The binder covers a largely hydrophobic surface of an Rrf2 family transcriptional regulator from Sulfurospirillum, formed by the N-terminal residues, several helices and the loops beside them. It is a 94-residue minibinder that meets this surface mainly through helices 3 and 4. All structures and binding effects described here are computed, and none has been measured experimentally.

Target sequence (possibly one domain of the protein): MKLKTTSEYALRILSHMSLHEEDQHTAKGLSETLNIPYKYLTRIMTNLGKAGFISSTRGKNGGFIFAKPVEEITLYDILEVMNDLNDDVCIMGEGLCGQGEHCALHECWSKPKQLIDEMFKNSTLKDLHKKH

Starting binder sequence: QSPLEEFIEAVENDEAEDWGEAAEELVAAIKDPENRRILERFANFIRDGEGSWFTLFDRLGSKLAPRRPRRTMKPVILIMGRHILRYMERRANQ

Predicted complex (target, then binder):
């Protein structure tokens, strides 16, 4: 399973903001610092704002800030906002998982998927800064 | 010992440094077309994880990279690999 480019961008943006909470985070500044195309960044920030992860302030000193505690935001939550969970996609790469047609991987997928989802659910933006 | 059994042991014993590369070598060793197709999908799944999750944790500068993605993917690879092995053994006995 591969993350969407926009999901990787969202995670990079939020991780950067969580490390530099005292900095001013403008769309232009984030785009330049992270080398993320401006059009993608503004769309991602809109989606994250609608989901309640960030808020914006206006004016020359405005920017983006977190709208909820960083320790409450999981990687799973971010992937969900970005529509990157793919709960019903066949890992054989043949679209939706077929009924009654069984490859070797179809029957075993539920536990592997659970382990991957648990990794994302147990990983917060704050955990990305800690030794394990 | 089959090539798939060798791959599973290498992962289990932490003897494979690059699981994607090892999975591609496994695919190259398999001649049966159906077994090869299944193992190609398995190798692609492993590569997609490496090209996505491992890279993500590293790009974020996480002190958890590569340990957390690797700790999760090891049991994932082993569960899937052992299931494929049992499937191939049943096919060979039919």
């Amino acid at each position: 399973m591969k993350l969407k480019t926009t999901s990787e961008y969202a995670l990079r943006i939020l991780s950067h903001m969580s490390l530099h909470e005292e900095d001013q985070h403008t769309a232009k500044g984030l785009s330049e610092t992270l080398n993320i195309p401006y059009k993608y960044l503004t769309r991602i920030m809109t989606n994250l704002g609608k989901a309640g992860f960030i808020s914006s302030t206006r004016g020359k000193n405005g920017g983006f800030i977190f709208a909820k505690p960083v320790e409450e935001i999981t990687l799973y939550d971010i992937l969900e906002v970005m529509n990157d969970l793919n709960d019903d996609v066949c890992i054989m790469g043949e679209g939706l998982c077929g009924q009654g047609e069984h490859c070797a991987l179809h029957e075993c997928w539920s536990k592997p998927k659970q382990l991957i989802d648990e990794m994302f659910k147990n990983s917060t933006l704050k955990d990305l800064h800690k030794k394990h | 010992q089959s090539p798939l059994e060798e791959f599973i042991e290498a992962v289990e014993n932490d003897e494979a440094e690059d699981w994607g590369e090892a999975a591609e070598e496994l695919v190259a060793a398999i001649k049966d077309p159906e077994n090869r197709r299944i193992l190609e999908r398995f190798a692609n799944f492993i590569r997609d994880g490496e090209g996505s999750w491992f890279t993500l944790f590293d790009r974020l500068g996480s002190k958890l990279a590569p340990r957390r993605p690797r700790r999760t993917m090891k049991p994932v690879i082993l569960i899937m690999g052992r299931h494929i092995l049992r499937y191939m053994e049943r096919r060979a006995n039919q």

Every mutation is in the binder. Each trial is compared with the reference, the best design up to that point, which is initially the starting binder.

## Trial 1: R41→K

R41, in helix 3, rests against target M92 and hydrogen-bonds to its backbone. With R41→K, computed binding is essentially unchanged, and the reference stays. Lysine keeps both interactions, probably because it too offers a long aliphatic stem ending in a hydrogen-bond donor.

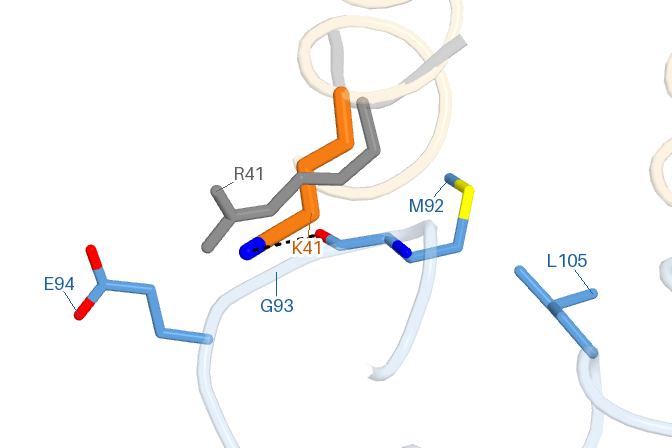
R41→K near target M92, G93, E94 and L105, with the old side chain gray, the new one orange and target residues blue. Throughout, dashed lines are the polar contacts of just the one model drawn; the text goes by what most predictions agree on, which may be fewer bonds.

## Trial 2: V76→I and H83→S

Both positions lie in helix 4. V76 contacts target P112 and L115, while H83 lies against target A104 and C108 and hydrogen-bonds to the A104 backbone. The pair is predicted to impair binding severely and is dropped. I76 only grazes the target, S83 keeps just C108, and binder R68 loses its hydrogen bonds to target N122 and S123. Helix 4 may sit less snugly, though neither mutation can be blamed alone.

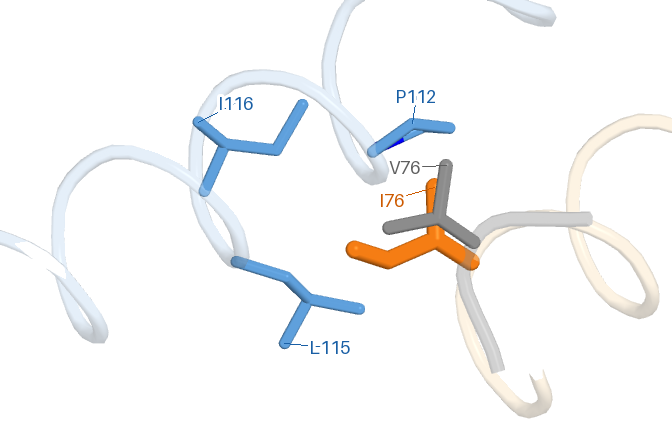
V76→I with target P112, L115 and I116.

## Trial 3: W53→V and K63→R

W53, in helix 3, lies among target M1, L3, M119 and F120. K63, in the following loop, touches target K131. The variant comes out far behind in the prediction and is discarded. V53 reaches only L3, R63 makes no lasting contact, and binder S52 loses its hydrogen bond to the target L3 backbone. Lost hydrophobic coverage is a plausible cause, but the mutations are not separated here.

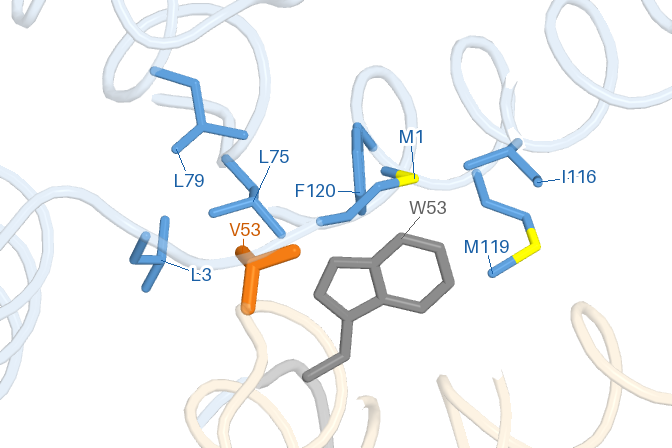
W53→V with target M1, L3, M119, F120 and nearby residues.

## Trial 4: L56→A

L56, in helix 3, sits against target L3 and L11. Computed binding goes down with L56→A, so leucine stays. Alanine merely brushes target L3 and E8, and its methyl group is probably too short to fill the space beside the two target leucines.

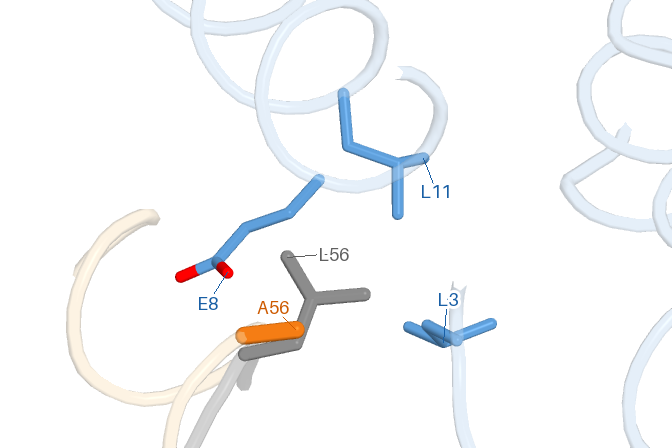
L56→A with target L3, E8 and L11.

## Trial 5: A65→M

A65, near the start of helix 4, has no stable contact with the target. A65→M is predicted to improve binding, and this variant becomes the reference. Methionine makes no stable contact in this model either. Elsewhere, binder F45 gains side-chain contact and a backbone hydrogen bond with target M1, and binder L56 reaches target R12. The effect may be indirect, as contacts at position 65 do not explain it.

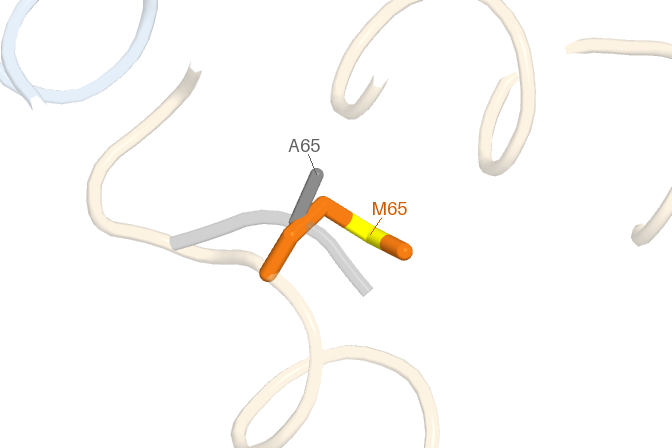
A65→M, with no target residue close enough to be drawn.

## Trial 6: W53→V

In the new reference, W53 contacts target L3, M119 and F120 and hydrogen-bonds to the M1 backbone. With W53→V alone, computed binding falls sharply, and the mutation is rejected. The variant cannot be placed reliably on the target. This reference appears to depend on the large indole ring, which spans a hydrophobic patch that valine cannot cover.

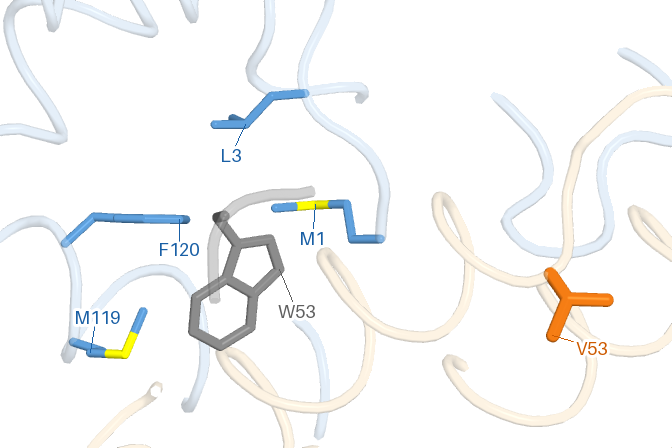
W53→V laid onto the reference pose, with target M1, L3, M119 and F120.

## Trial 7: G49→A

G49, in helix 3, makes only glancing contact with target M1. G49→A comes out level in the prediction and is not adopted. Alanine touches M1 just as lightly. Binder W53 and F57 gain hydrophobic contacts while binder R59 loses its salt bridge to target E8, so small gains and losses may cancel.

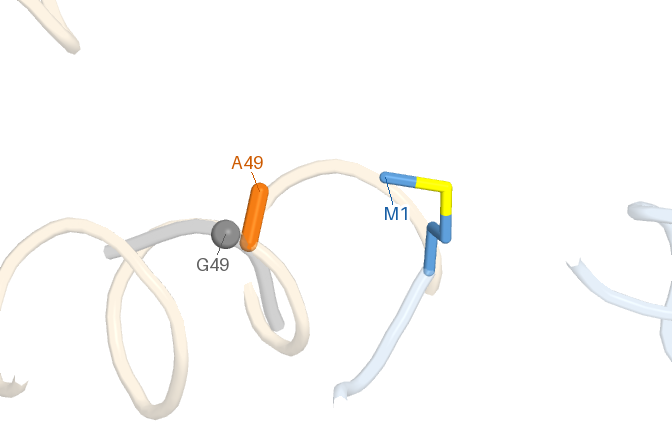
G49→A beside target M1.

## Trial 8: L60→F and M80→R

L60, in helix 3, contacts target L128, and M80, in helix 4, lies against target I91 and P112. Together the mutations are predicted to impair binding greatly, and the reference stands. No dependable binding arrangement emerges. Arginine would bring a charge into nonpolar surroundings and phenylalanine might crowd L128, but their separate effects are unknown.

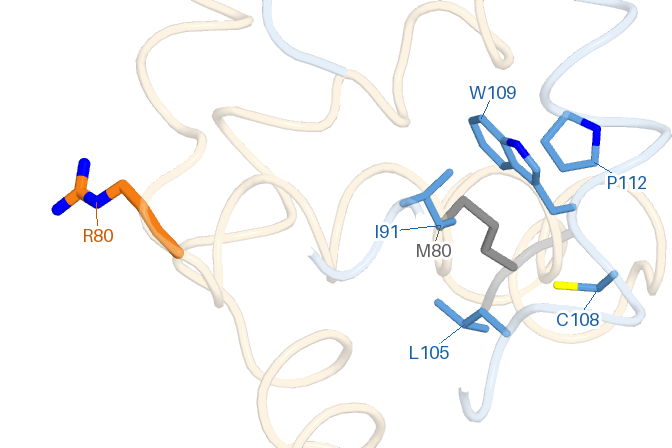
M80→R laid onto the reference pose, with target I91, L105, C108, W109 and P112.

## Trial 9: R37→K

R37, in helix 3, forms a salt bridge with target E94. R37→K comes out far behind in the prediction and is set aside. The position of the binder on the target becomes uncertain. Since the charge is preserved, arginine's reach or hydrogen-bonding geometry may matter, although this salt bridge hardly explains so large an effect.

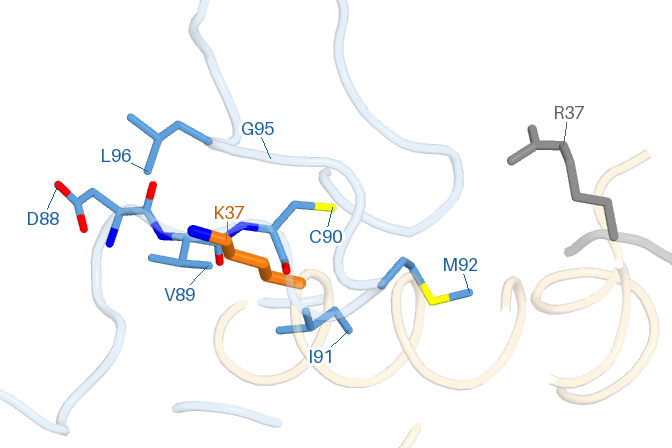
R37→K laid onto the reference pose, near target D88, V89, C90, I91, M92, G95 and L96.

## Trial 10: W53→V and P75→L

W53 contacts target L3, M119, F120 and the M1 backbone, while P75, in helix 4, touches target L115. Computed binding goes down steeply, and neither mutation is kept. The model finds no convincing placement. W53→V alone has a similar effect on this reference, so the trial shows only that leucine at 75 does not rescue it.

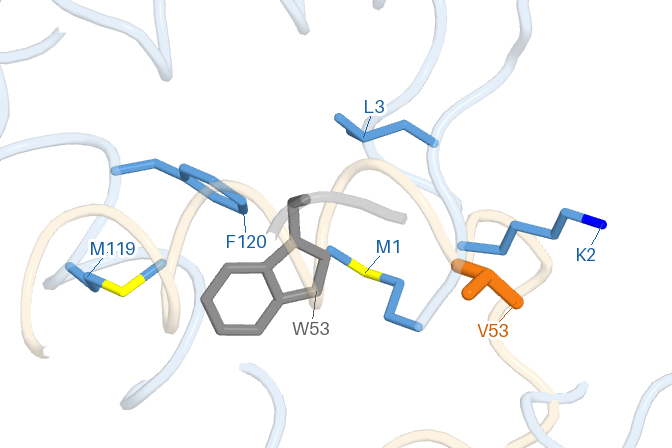
W53→V laid onto the reference pose, with target M1, K2, L3, M119 and F120.

## Trial 11: R41→L

R41 still lies along target M92 and hydrogen-bonds to its backbone. R41→L is predicted to impair binding strongly, so arginine remains. Leucine keeps the side-chain contact but cannot form the hydrogen bond, and binder W53 and L56 lose some of their contacts. Given that lysine is tolerated, this position seems to need a long side chain with a charged, hydrogen-bonding tip.

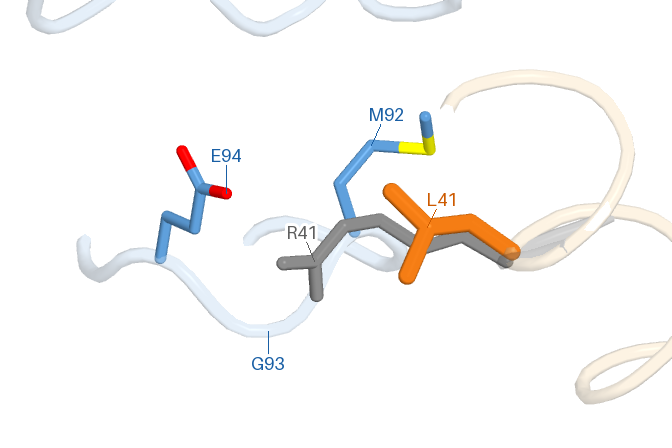
R41→L with target M92, G93 and E94.

## Trial 12: S52→A and V76→Y

S52, in helix 3, touches target K2 and hydrogen-bonds to the target L3 backbone. V76 nestles among target P112, L115 and I116. The pair comes out far behind in the prediction and is not retained. No reliable complex is obtained. Alanine lacks the serine hydroxyl and tyrosine may be too bulky for the valine site, so either could be responsible.

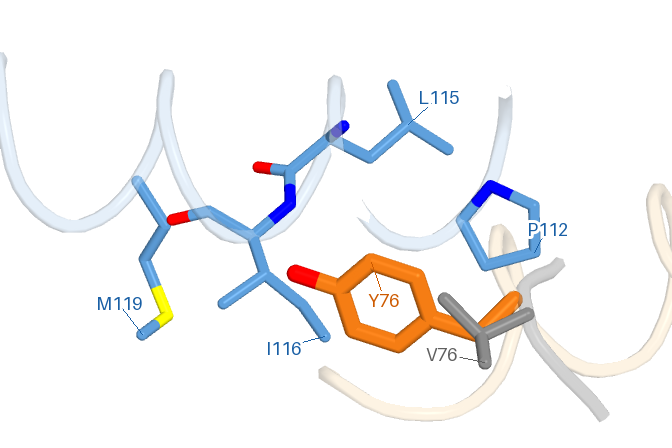
V76→Y with target P112, L115, I116 and M119.

## Trial 13: P69→F and Y87→R

Both positions are in helix 4, where P69 only skims target M119 and Y87 has no persistent target contact in the reference. Computed binding goes up, and the variant becomes the reference, with both mutations joining M65. F69 lies against target M1 and M119, and R87 touches target A104. Binder W53 gives up target M119 but gains L11 and L79. The new ring plausibly extends the hydrophobic interface, and removing proline may steady the helix, but the credit cannot be divided between the mutations.

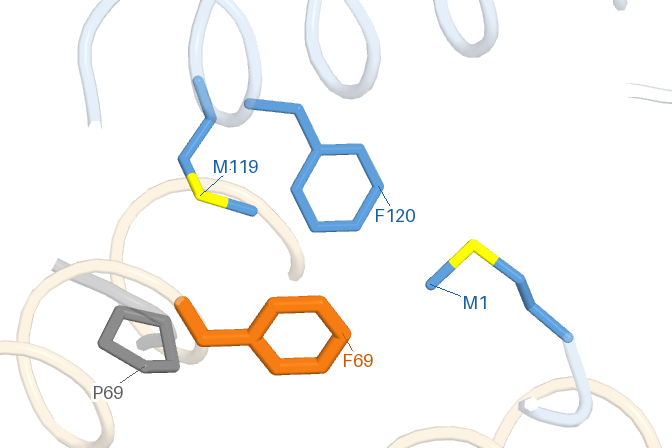
P69→F with target M1, M119 and F120.

## Trial 14: P75→E

P75 rests against target L115. P75→E leaves computed binding about where it was and is not carried forward. Glutamate keeps the L115 contact, presumably through its methylene groups, which suggests that this position does not require proline and can accommodate a charge.

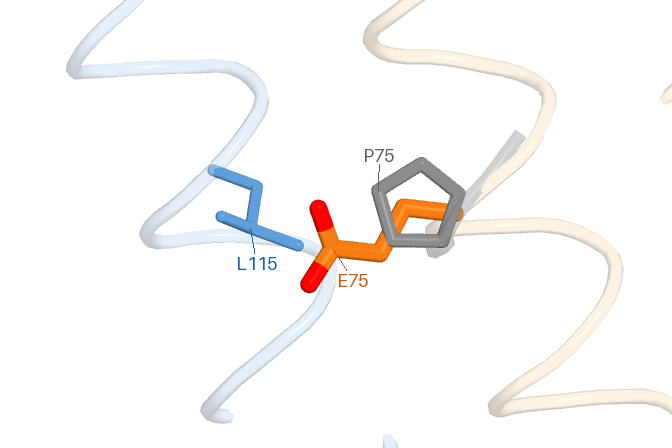
P75→E beside target L115.

## Trial 15: F45→L and R87→K

F45, in helix 3, contacts target M1, I91 and W109 and shares a backbone hydrogen bond with M1. R87 touches target A104. The combination is predicted to impair binding substantially and is abandoned. The binder has no well-defined position on the target. Leucine may be too small to bridge the hydrophobic residues around F45, although a contribution from R87→K cannot be excluded.

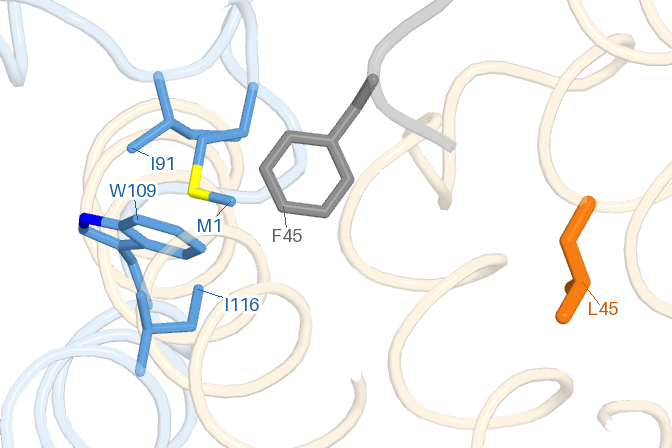
F45→L laid onto the reference pose, with target M1, I91, W109 and I116.

## Trial 16: A16→V and W53→V

A16 lies in a loop with no steady target contact, and W53 now contacts target M1, L3, L11, L79 and F120. The variant comes out roughly even in the prediction, and the reference is unchanged. V16 stays off the interface, V53 keeps M1 and L3, and binder S52 gains a hydrogen bond to target E8. The cost of W53→V thus seems to depend on context. Binder F69, which covers part of the same patch, may compensate, though M65 with R87, or V16, could also play a part.

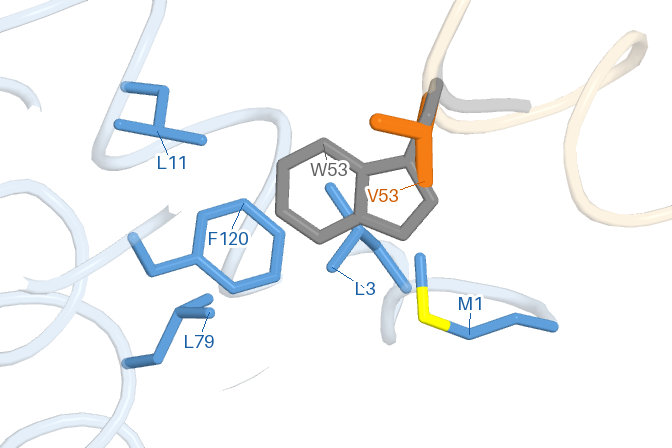
W53→V with target M1, L3, L11, L79 and F120.

## Trial 17: A16→V and G20→A

Neither A16 nor G20, in helix 2, has a lasting contact with the target. The pair is predicted to have little effect on binding and is not adopted. Both new side chains remain outside the interface, which probably explains the tolerance. A hydrogen bond to the target M1 backbone shifts from binder G49 to binder W53.

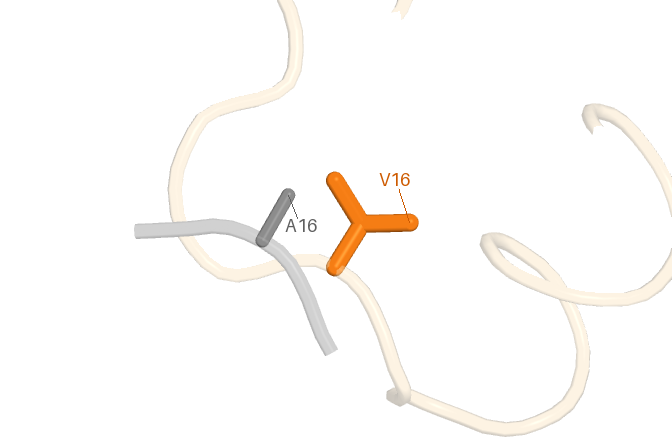
A16→V, with no target residue near enough to be shown.

## Trial 18: S52→A and F69→N

S52 lies against target L3 and hydrogen-bonds to its backbone, while F69 covers target M1 and M119. Computed binding drops markedly, and the reference is retained. The variant has no trustworthy placement. It loses a hydroxyl and puts a polar amide beside the target methionines, and either change could account for the result.

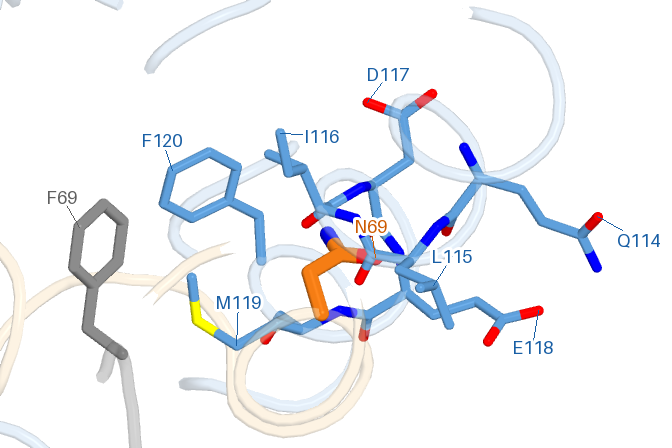
F69→N laid onto the reference pose, near target L115, I116, M119 and F120.

## The final design and what the target favors

The best design is that of trial 13, carrying A65→M, P69→F and Y87→R. It comes out far ahead of the starting binder in the prediction, and its interface is modelled with confidence. In this final model, binder M65 does reach the target, at S123, D127 and L128.

Final binder sequence: QSPLEEFIEAVENDEAEDWGEAAEELVAAIKDPENRRILERFANFIRDGEGSWFTLFDRLGSKLMPRRFRRTMKPVILIMGRHILRRMERRANQ

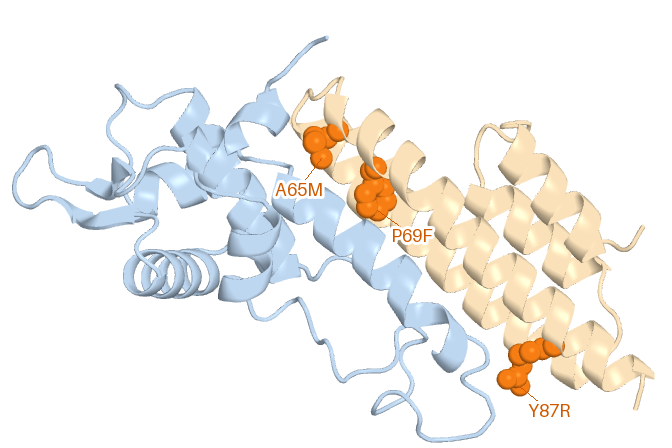
The final complex, with the target pale blue, the binder pale orange and the side chains that differ from the start as orange spheres.

The predictions favor broad hydrophobic coverage from binder helices 3 and 4. Position 56 needs more than alanine, with leucine suiting target L3 and L11. Tryptophan is the safer choice at 53, against target M1, L3 and F120, although valine is tolerated in one variant that also carries F69. Methionine is favored at 65, as is the combination of F69 and R87. Binder F45, L60, V76 and M80 supply further nonpolar contact, and S52 and H83 hydrogen-bond to the target backbone. These are best retained, though each was changed only alongside another mutation.

Beside target M92, binder position 41 favors arginine or lysine over leucine. Position 37 favors arginine over lysine, even though its salt bridge is not among the final contacts. Binder positions 16, 20, 49 and 75 accept the substitutions V, A, A and E, respectively, with little predicted change. Overall, the predictions argue against shrinking the central hydrophobic side chains or removing hydrogen bonds to the target backbone and, more tentatively, against extra bulk at 76 or a charge at 80.